# Fitting a minibinder to SRP9

The binder covers the exposed edge of a β-strand and the neighbouring face of a helix on the signal recognition particle 9 kDa protein (SRP9) from Mucoraceae. This 63-residue minibinder lays its second strand along that edge and its first helix across the target's helix.

Target sequence: MYITNWDEFQKAAEDLYIASPEQTRYVHTFDRSDGDLVLKITDDRTNIKYKTNQMTDLKKFISLNSVLMLKMMNKEKSGMTLERSSRM

Starting binder: SDSSGETETLAVKVGKNPVEFIVKGKPEGPERIALRVLLTQTAEVASPEDRRRIEEFMKKLGL

Modelled complex:
Amino acid sequence: MYITNWDEFQKAAEDLYIASPEQTRYVHTFDRSDGDLVLKITDDRTNIKYKTNQMTDLKKFISLNSVLMLKMMNKEKSGMTLERSSRM
Amino acid sequence: SDSSGETETLAVKVGKNPVEFIVKGKPEGPERIALRVLLTQTAEVASPEDRRRIEEFMKKLGL
Repeated sequence: MYITNWDEFQKAAEDLYIASPEQTRYVHTFDRSDGDLVLKITDDRTNIKYKTNQMTDLKKFISLNSVLMLKMMNKEKSGMTLERSSRM
Repeated sequence: SDSSGETETLAVKVGKNPVEFIVKGKPEGPERIALRVLLTQTAEVASPEDRRRIEEFMKKLGL
């Protein structure tokens, strides 16, 4: 699912990680024919994507990526416990 | 169709989470800058083994 609003994408990305911390994966796709960078975040149930080629949006990508990469690493080090309840 | 020559793929892990890069063609302009920074950010938190793989991937792409 493509999210076209950055603030919505950022919130969805952070919420997805919180809901499925060990199952989230990140895919950065660039295709020269399009000139777009696509960030996909998924836990194999939910799939969100954001696409951009604008410099202002690329800076936002970089900032979000930094936050998410650090969260993933710190969860391994700190033993941070995230809520993993399933309602299905 | 050229299915073999122009796609570079990298799969590494940060903690237990897979992080993948799929690059078709050579990035230029703002996308080149963004990919360089994203890969560098990932390398800073990746294992030493995956850091080497990221650095090699970046060299191959001219990043």

All structures and outcomes here are computed, not measured: each effect comes from comparing predicted interfaces. Mutations always refer to the binder. Each variant is made from, and compared with, the running best, which is initially the starting binder.

## P18S/K24Y/L38T/Q41R

Binder P18 and K24 pair with the target strand, L38 contacts target H28, I62 and N65, and Q41 hydrogen-bonds to target N65 and the I62 backbone. What happens when all four change?

Result: The variant ranks far worse. No reliable binding arrangement is predicted, so there are no new contacts to interpret.

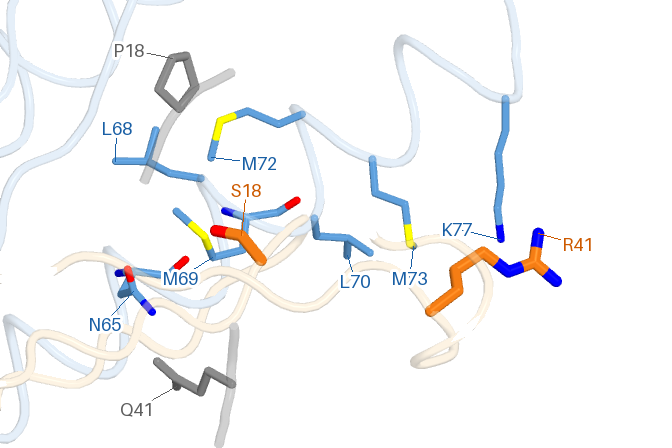
Q41R and P18S overlaid near target N65, M69 and M72, with old side chains gray, new ones orange and target residues blue. Each close-up shows one of several predicted models, with close polar atoms joined by dashes; a bond that most other predictions lack is treated as absent in the text.

## P18Y/I22Y/P30M

Binder P18 rests on target R25, I22 on V27 and T29, and P30 on M55. How do larger side chains fare here?

Result: Computed binding holds steady. Binder Y22 lacks the T29 contact, but both tyrosines keep the backbone hydrogen bonds and M30 still meets target M55. Strand pairing uses backbone atoms, which may explain the tolerance.

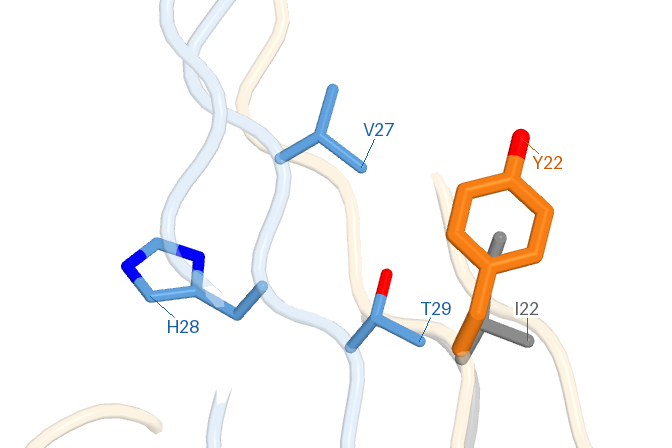
I22Y beside target V27, H28 and T29.

## G25T/L38M/Q41H

Binder G25 grazes target R32, while L38 and Q41 sit against target I62 and N65. What do these replacements do?

Result: This variant ranks worse. Binder T25 bonds to the target R32 backbone, and M38 additionally reaches target F30 and F61. H41 bonds to target S66 instead of I62 and N65, a trade that may outweigh those gains.

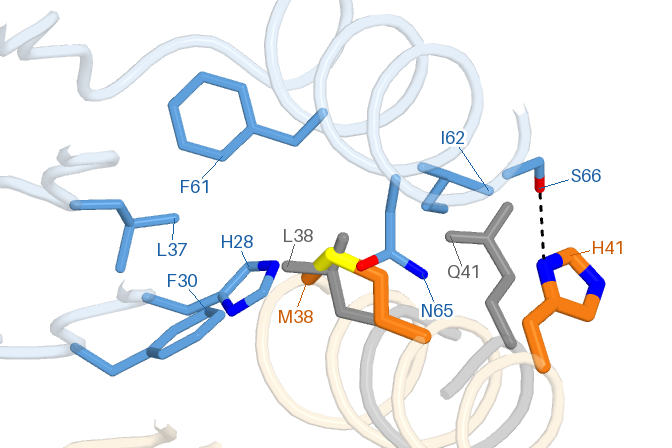
L38M and Q41H among target H28, F61, I62, N65 and S66.

## L38K

Binder L38 lies against target H28, I62 and N65. How does a charged side chain compare?

Result: The ranking is about the same. Lysine gives up I62, keeps the other two contacts and hydrogen-bonds to H28, suggesting that this partly polar site accepts either chemistry.

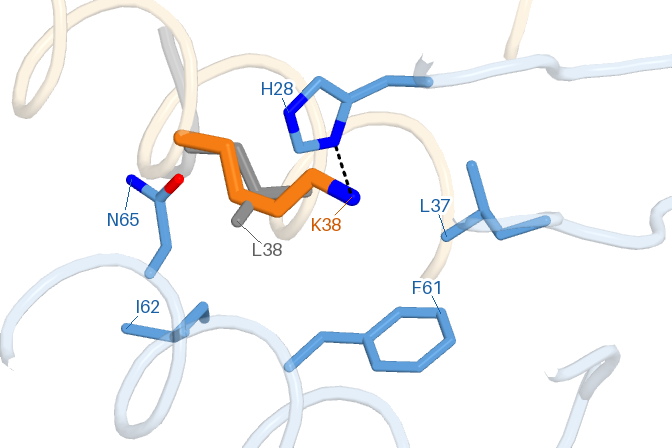
L38K near target H28, I62 and N65.

## K16N

Binder K16, in a loop, only brushes target E22 and E76. Does its charge matter?

Result: Computed binding is essentially unchanged. Asparagine also just brushes E22, so there was probably little to lose.

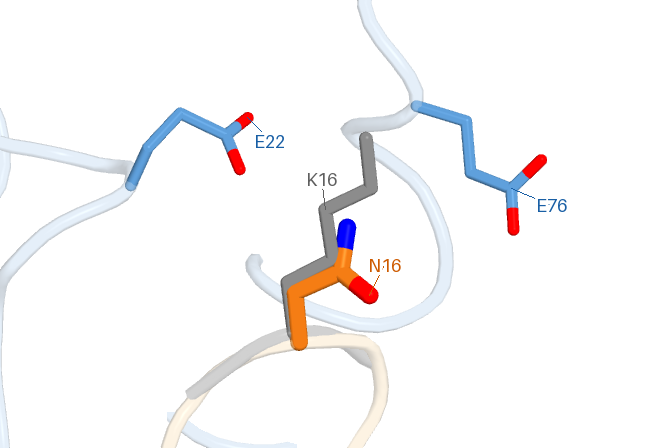
K16N with target E22 and E76.

## N17D/K26P/E28L

Binder N17 hydrogen-bonds to the target backbone at P21 and T24, and to the T24 side chain. Binder K26 and E28 skim target R32. What follows from replacing them?

Result: Computed binding goes down sharply. Binder D17 forms a salt bridge with target K75, and P26 and L28 settle against target R32, but the N17 hydrogen bonds vanish. Aspartate cannot donate to backbone carbonyls as asparagine can, a plausible cause.

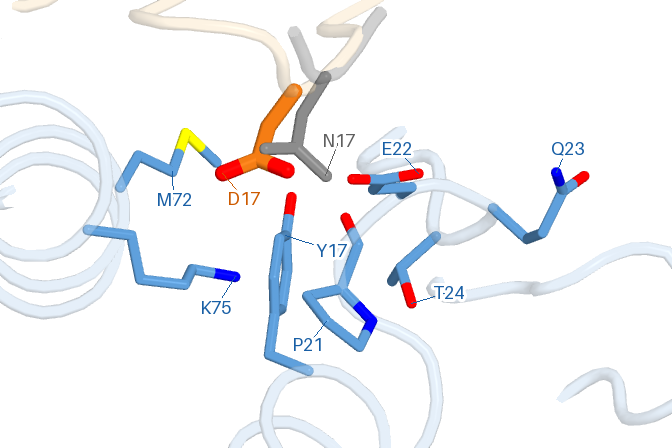
N17D near target Y17, P21, T24 and K75.

## K13R/V14I/A34F/V37I

Binder K13 has no lasting target contact. V14 touches target M69 and M72, A34 touches L58, and V37 touches I62. What is the effect of more bulk?

Result: The variant ranks level with the running best. Binder I14 adds target M73, I37 adds L58, and F34 spreads across L37, M55, D57, L58 and F61. Binder L38 shifts off its former partners, perhaps cancelling the gain.

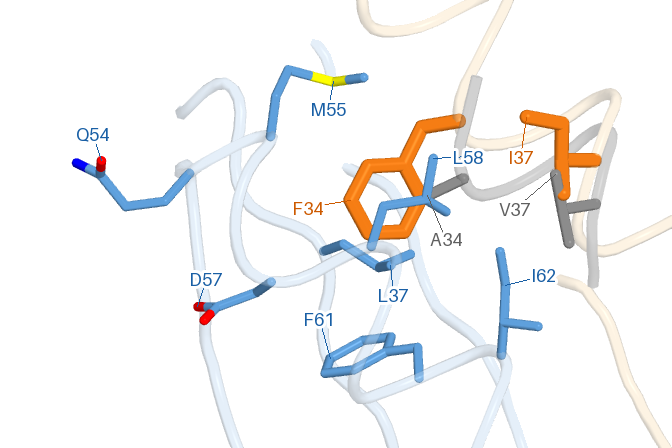
A34F and V37I against target M55, L58, F61 and I62.

## E31V

Binder E31, early in the first helix, lies against target F30 and G35. How does valine compare?

Result: Computed binding goes up, and E31V is carried forward. Valine keeps F30 and reaches target L37 and N53. A compact nonpolar group probably suits this hydrophobic patch better than a carboxylate, which is costly to shield from water.

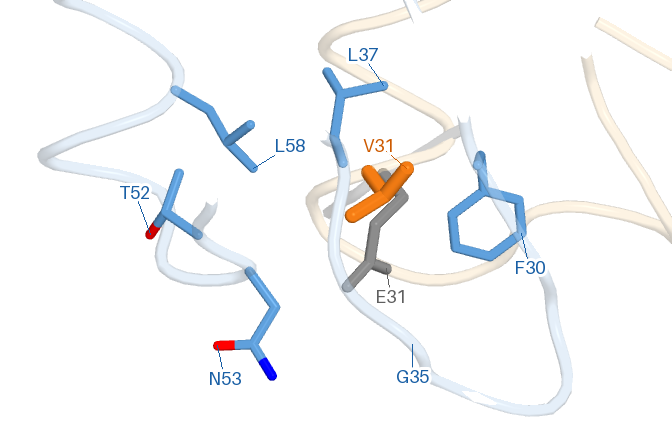
E31V among target F30, G35, L37 and N53.

## N17F/P27R/L38V

Binder N17 bonds to target P21 and T24, P27 rests on target F30, and L38 on I62 and N65. How does this combination fare?

Result: It ranks far worse. Binder F17 lies against target Y17, T24, R25 and M72 but cannot make asparagine's hydrogen bonds, a likely contributor. R27 moves to target S33, and V38 to F30 and F61.

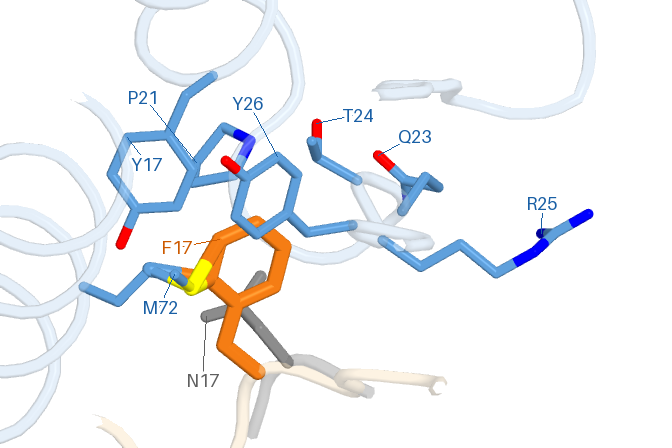
N17F near target Y17, T24, R25 and M72.

## G5D/K26Q/L38I/V45A

Binder G5 has no steady partner, and the K26 backbone bonds to target R32. Binder L38 touches target I62 and N65, and V45 touches M69 and M73. What do these four mutations bring?

Result: The variant ranks better and becomes the running best. Binder D5 forms a salt bridge with target R32, and I38 adds target H28. Q26 loses the backbone bond, while A45 keeps both methionines. Either new contact could help, but neither is tested alone.

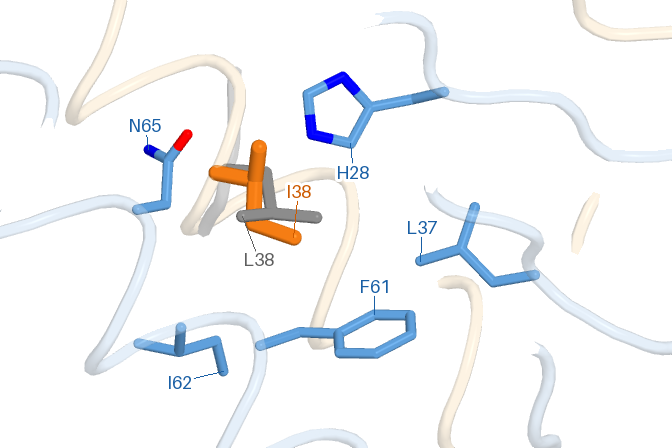
L38I beside target H28, I62 and N65.

## D5L/E20D/F21W/V31I

Binder D5 and E20 now form salt bridges with target R32 and R25, respectively. Binder F21 touches target H28, and V31 touches F30, L37 and N53. Does changing them matter?

Result: Computed binding hardly moves. Both bridges disappear, although binder E28 picks up target R32. Strand pairing persists, W21 stays on H28, and I31 trades N53 for target L58. Neither original bridge appears essential.

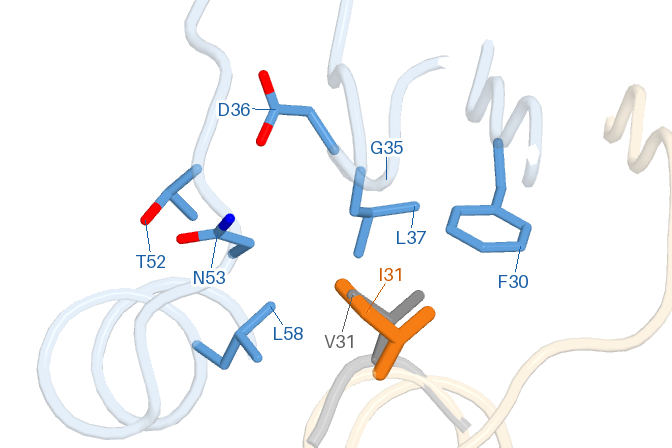
V31I among target F30, L37, N53 and L58.

## V37T

Binder V37 leans on target I62. What does a hydroxyl do here?

Result: The ranking stays about level. Threonine keeps the contact, probably because its shape resembles valine's.

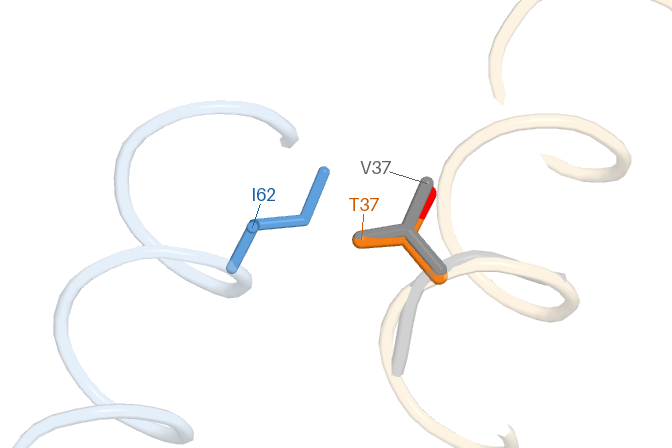
V37T next to target I62.

## P18A/E20Q/P27V/A34R

Binder P18 and E20 engage target R25 and pair with its strand. Binder P27 touches target F30, and A34 touches L58 and I62. How does the interface respond to these replacements?

Result: Computed binding goes down steeply. Strand pairing survives, but binder Q20 loses the salt bridge and V27 leaves F30. Binder R34 brings positive charge close to target K59. Since the bridge was dispensable earlier, repulsion or the lost F30 contact seems a likelier cause.

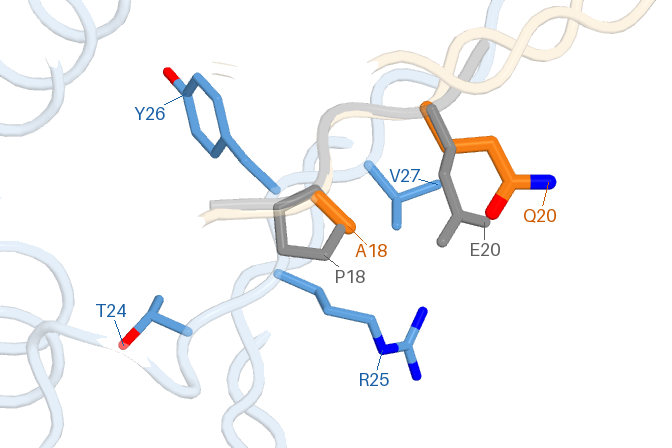
E20Q and P18A along target T24, R25, Y26 and V27.

## S4D/K13R/E56R

Binder S4 in a loop, K13 in the first strand and E56 in the second helix all lack steady target contacts. Do mutations there register?

Result: The variant ranks better, and all three are carried forward. None gains a steady partner, though binder D2 now touches target S33. The contacts do not clearly explain the improvement.

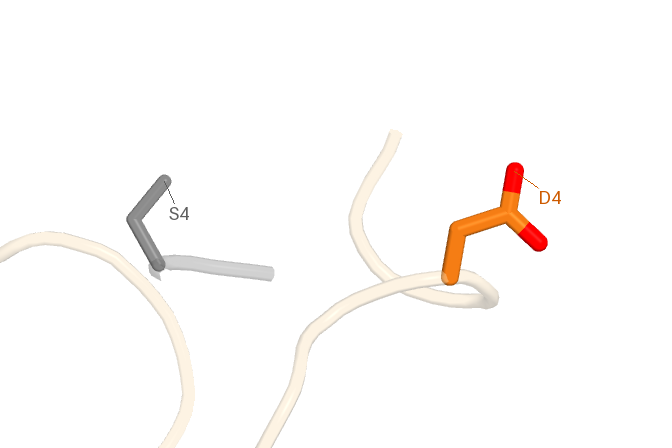
S4D with the two binders overlaid, and no target residue near enough to draw.

## D2Y/V31M/Q41L/E44Y

Binder D2 touches target S33, V31 sits by target F30, L37 and N53, and Q41 bonds to I62 and N65. Binder E44 grazes target M73. What comes of this more hydrophobic set?

Result: Computed binding goes down. Binder Y2 leaves S33, M31 trades N53 for target L58, and Y44 remains peripheral. L41 makes only glancing contact and cannot replace glutamine's hydrogen bonds, a likely cost.

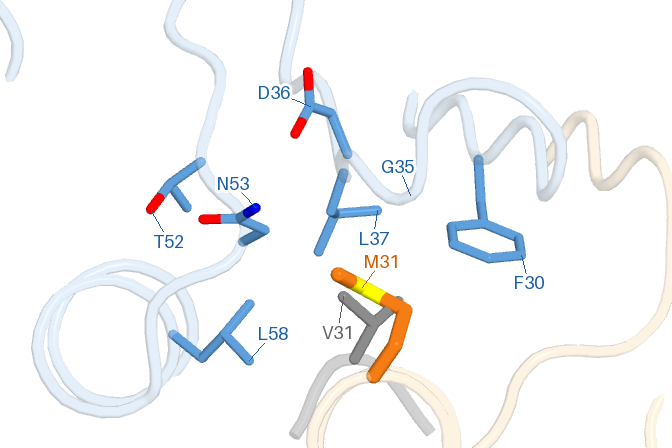
V31M near target F30, L37, N53 and L58.

## N17L/P30L/V31F

Binder N17 bonds to target P21 and T24, P30 touches target M55, and V31 nestles by F30 and L37. How do these nonpolar replacements perform?

Result: They rank far worse. Binder L30 and F31 both reach target L58, and F31 also meets G35 and D36. L17 lies on target Y17 and Y26 without hydrogen bonds. That loss is again a suspect, though the bulky F31 may contribute.

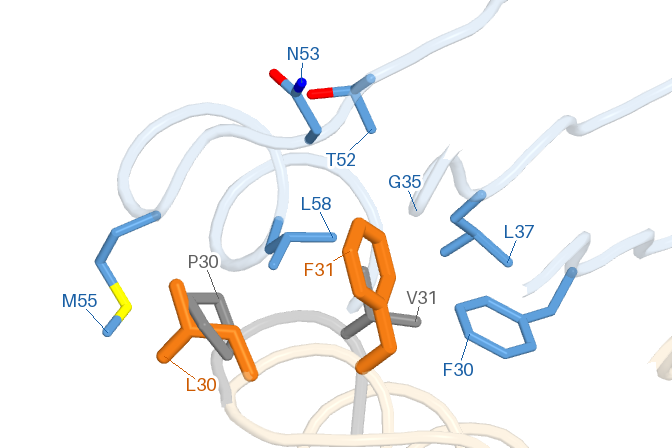
V31F and P30L against target F30, L37, M55 and L58.

## F21L/K24S/Q41F

Binder F21 touches target H28, K24 pairs with target F30 and R32, and Q41 bonds to I62 and N65. What happens on replacing them?

Result: The drop in computed binding is large. Binder L21 and S24 keep their predecessors' contacts, while F41 lies on target S66, M69 and L70 without hydrogen bonds. This points toward position 41 without isolating it.

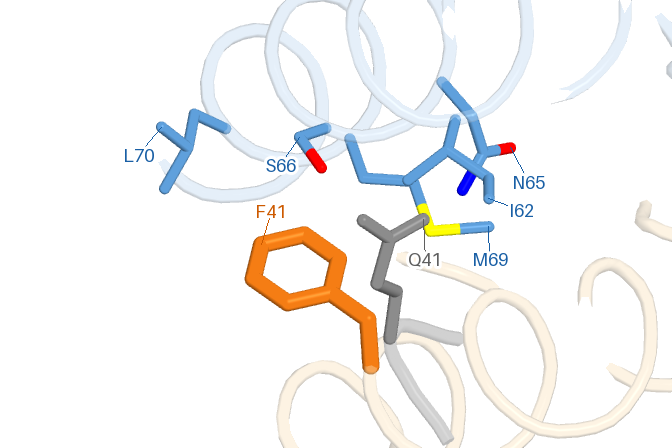
Q41F beside target N65, S66, M69 and L70.

## Q41Y

Binder Q41 touches target S66 and bonds to N65 and the I62 backbone. How does tyrosine alone compare?

Result: The variant ranks worse. The ring rests on target S66 and M69, both hydrogen bonds go, and binder I38 loses target N65. Glutamine's amide seems to fit this polar spot in a way the ring cannot.

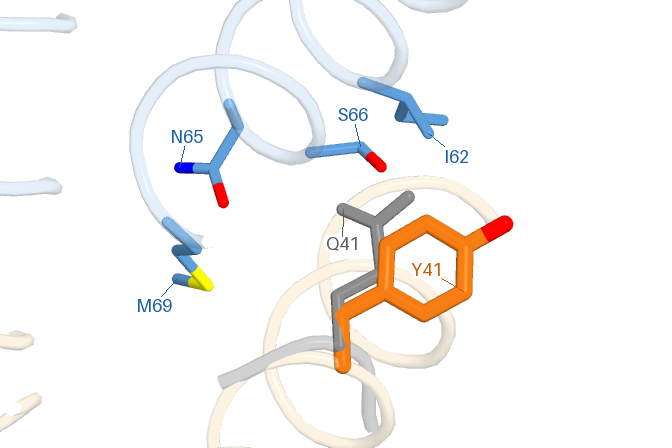
Q41Y with target I62, N65, S66 and M69.

## The overall best design

The best design carries S4D/G5D/K13R/K26Q/E31V/L38I/V45A/E56R. It ranks far better than the start, and its interface is predicted with confidence.

Final binder: SDSDDETETLAVRVGKNPVEFIVKGQPEGPVRIALRVILTQTAEAASPEDRRRIERFMKKLGL

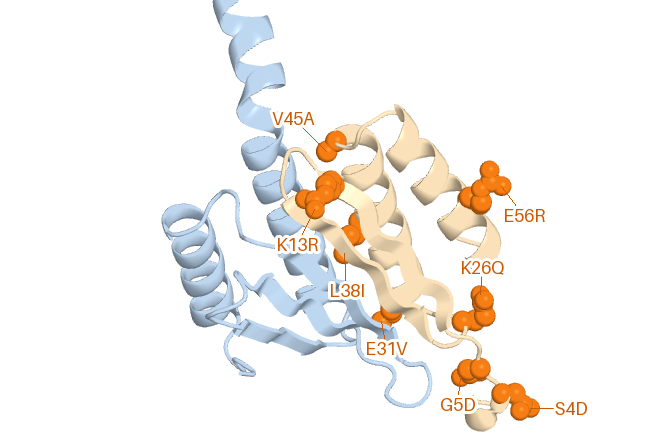
The final complex, with the target pale blue, the binder pale orange and side chains changed from the start as orange spheres.

## What this target wants from a binder

The predictions favor a strand whose backbone, at binder positions 18, 20, 22 and 24, pairs with target Y26, H28, F30 and R32. Side chains at 18, 20 and 22 have some latitude.

They also favor two amides: binder N17 for target P21 and T24, and binder Q41 for target I62 and N65. Every variant replacing either ranks worse, although only Q41Y tests this in isolation.

At binder position 31, a compact hydrophobic residue is favored against target F30 and L37: valine improves on glutamate, and isoleucine appears tolerated. The best design covers target M55, L58 and I62 with nonpolar residues at 30, 33, 34, 37 and 38, though threonine at 37 and lysine at 38 are each accepted. It also keeps P27 on target F30 and V14 on target M69 and M72.

The predictions argue against trading the amides' hydrogen bonds for bulk and, more tentatively, against positive charge at binder position 34, near target K59. Extra contacts alone do not reliably raise computed binding.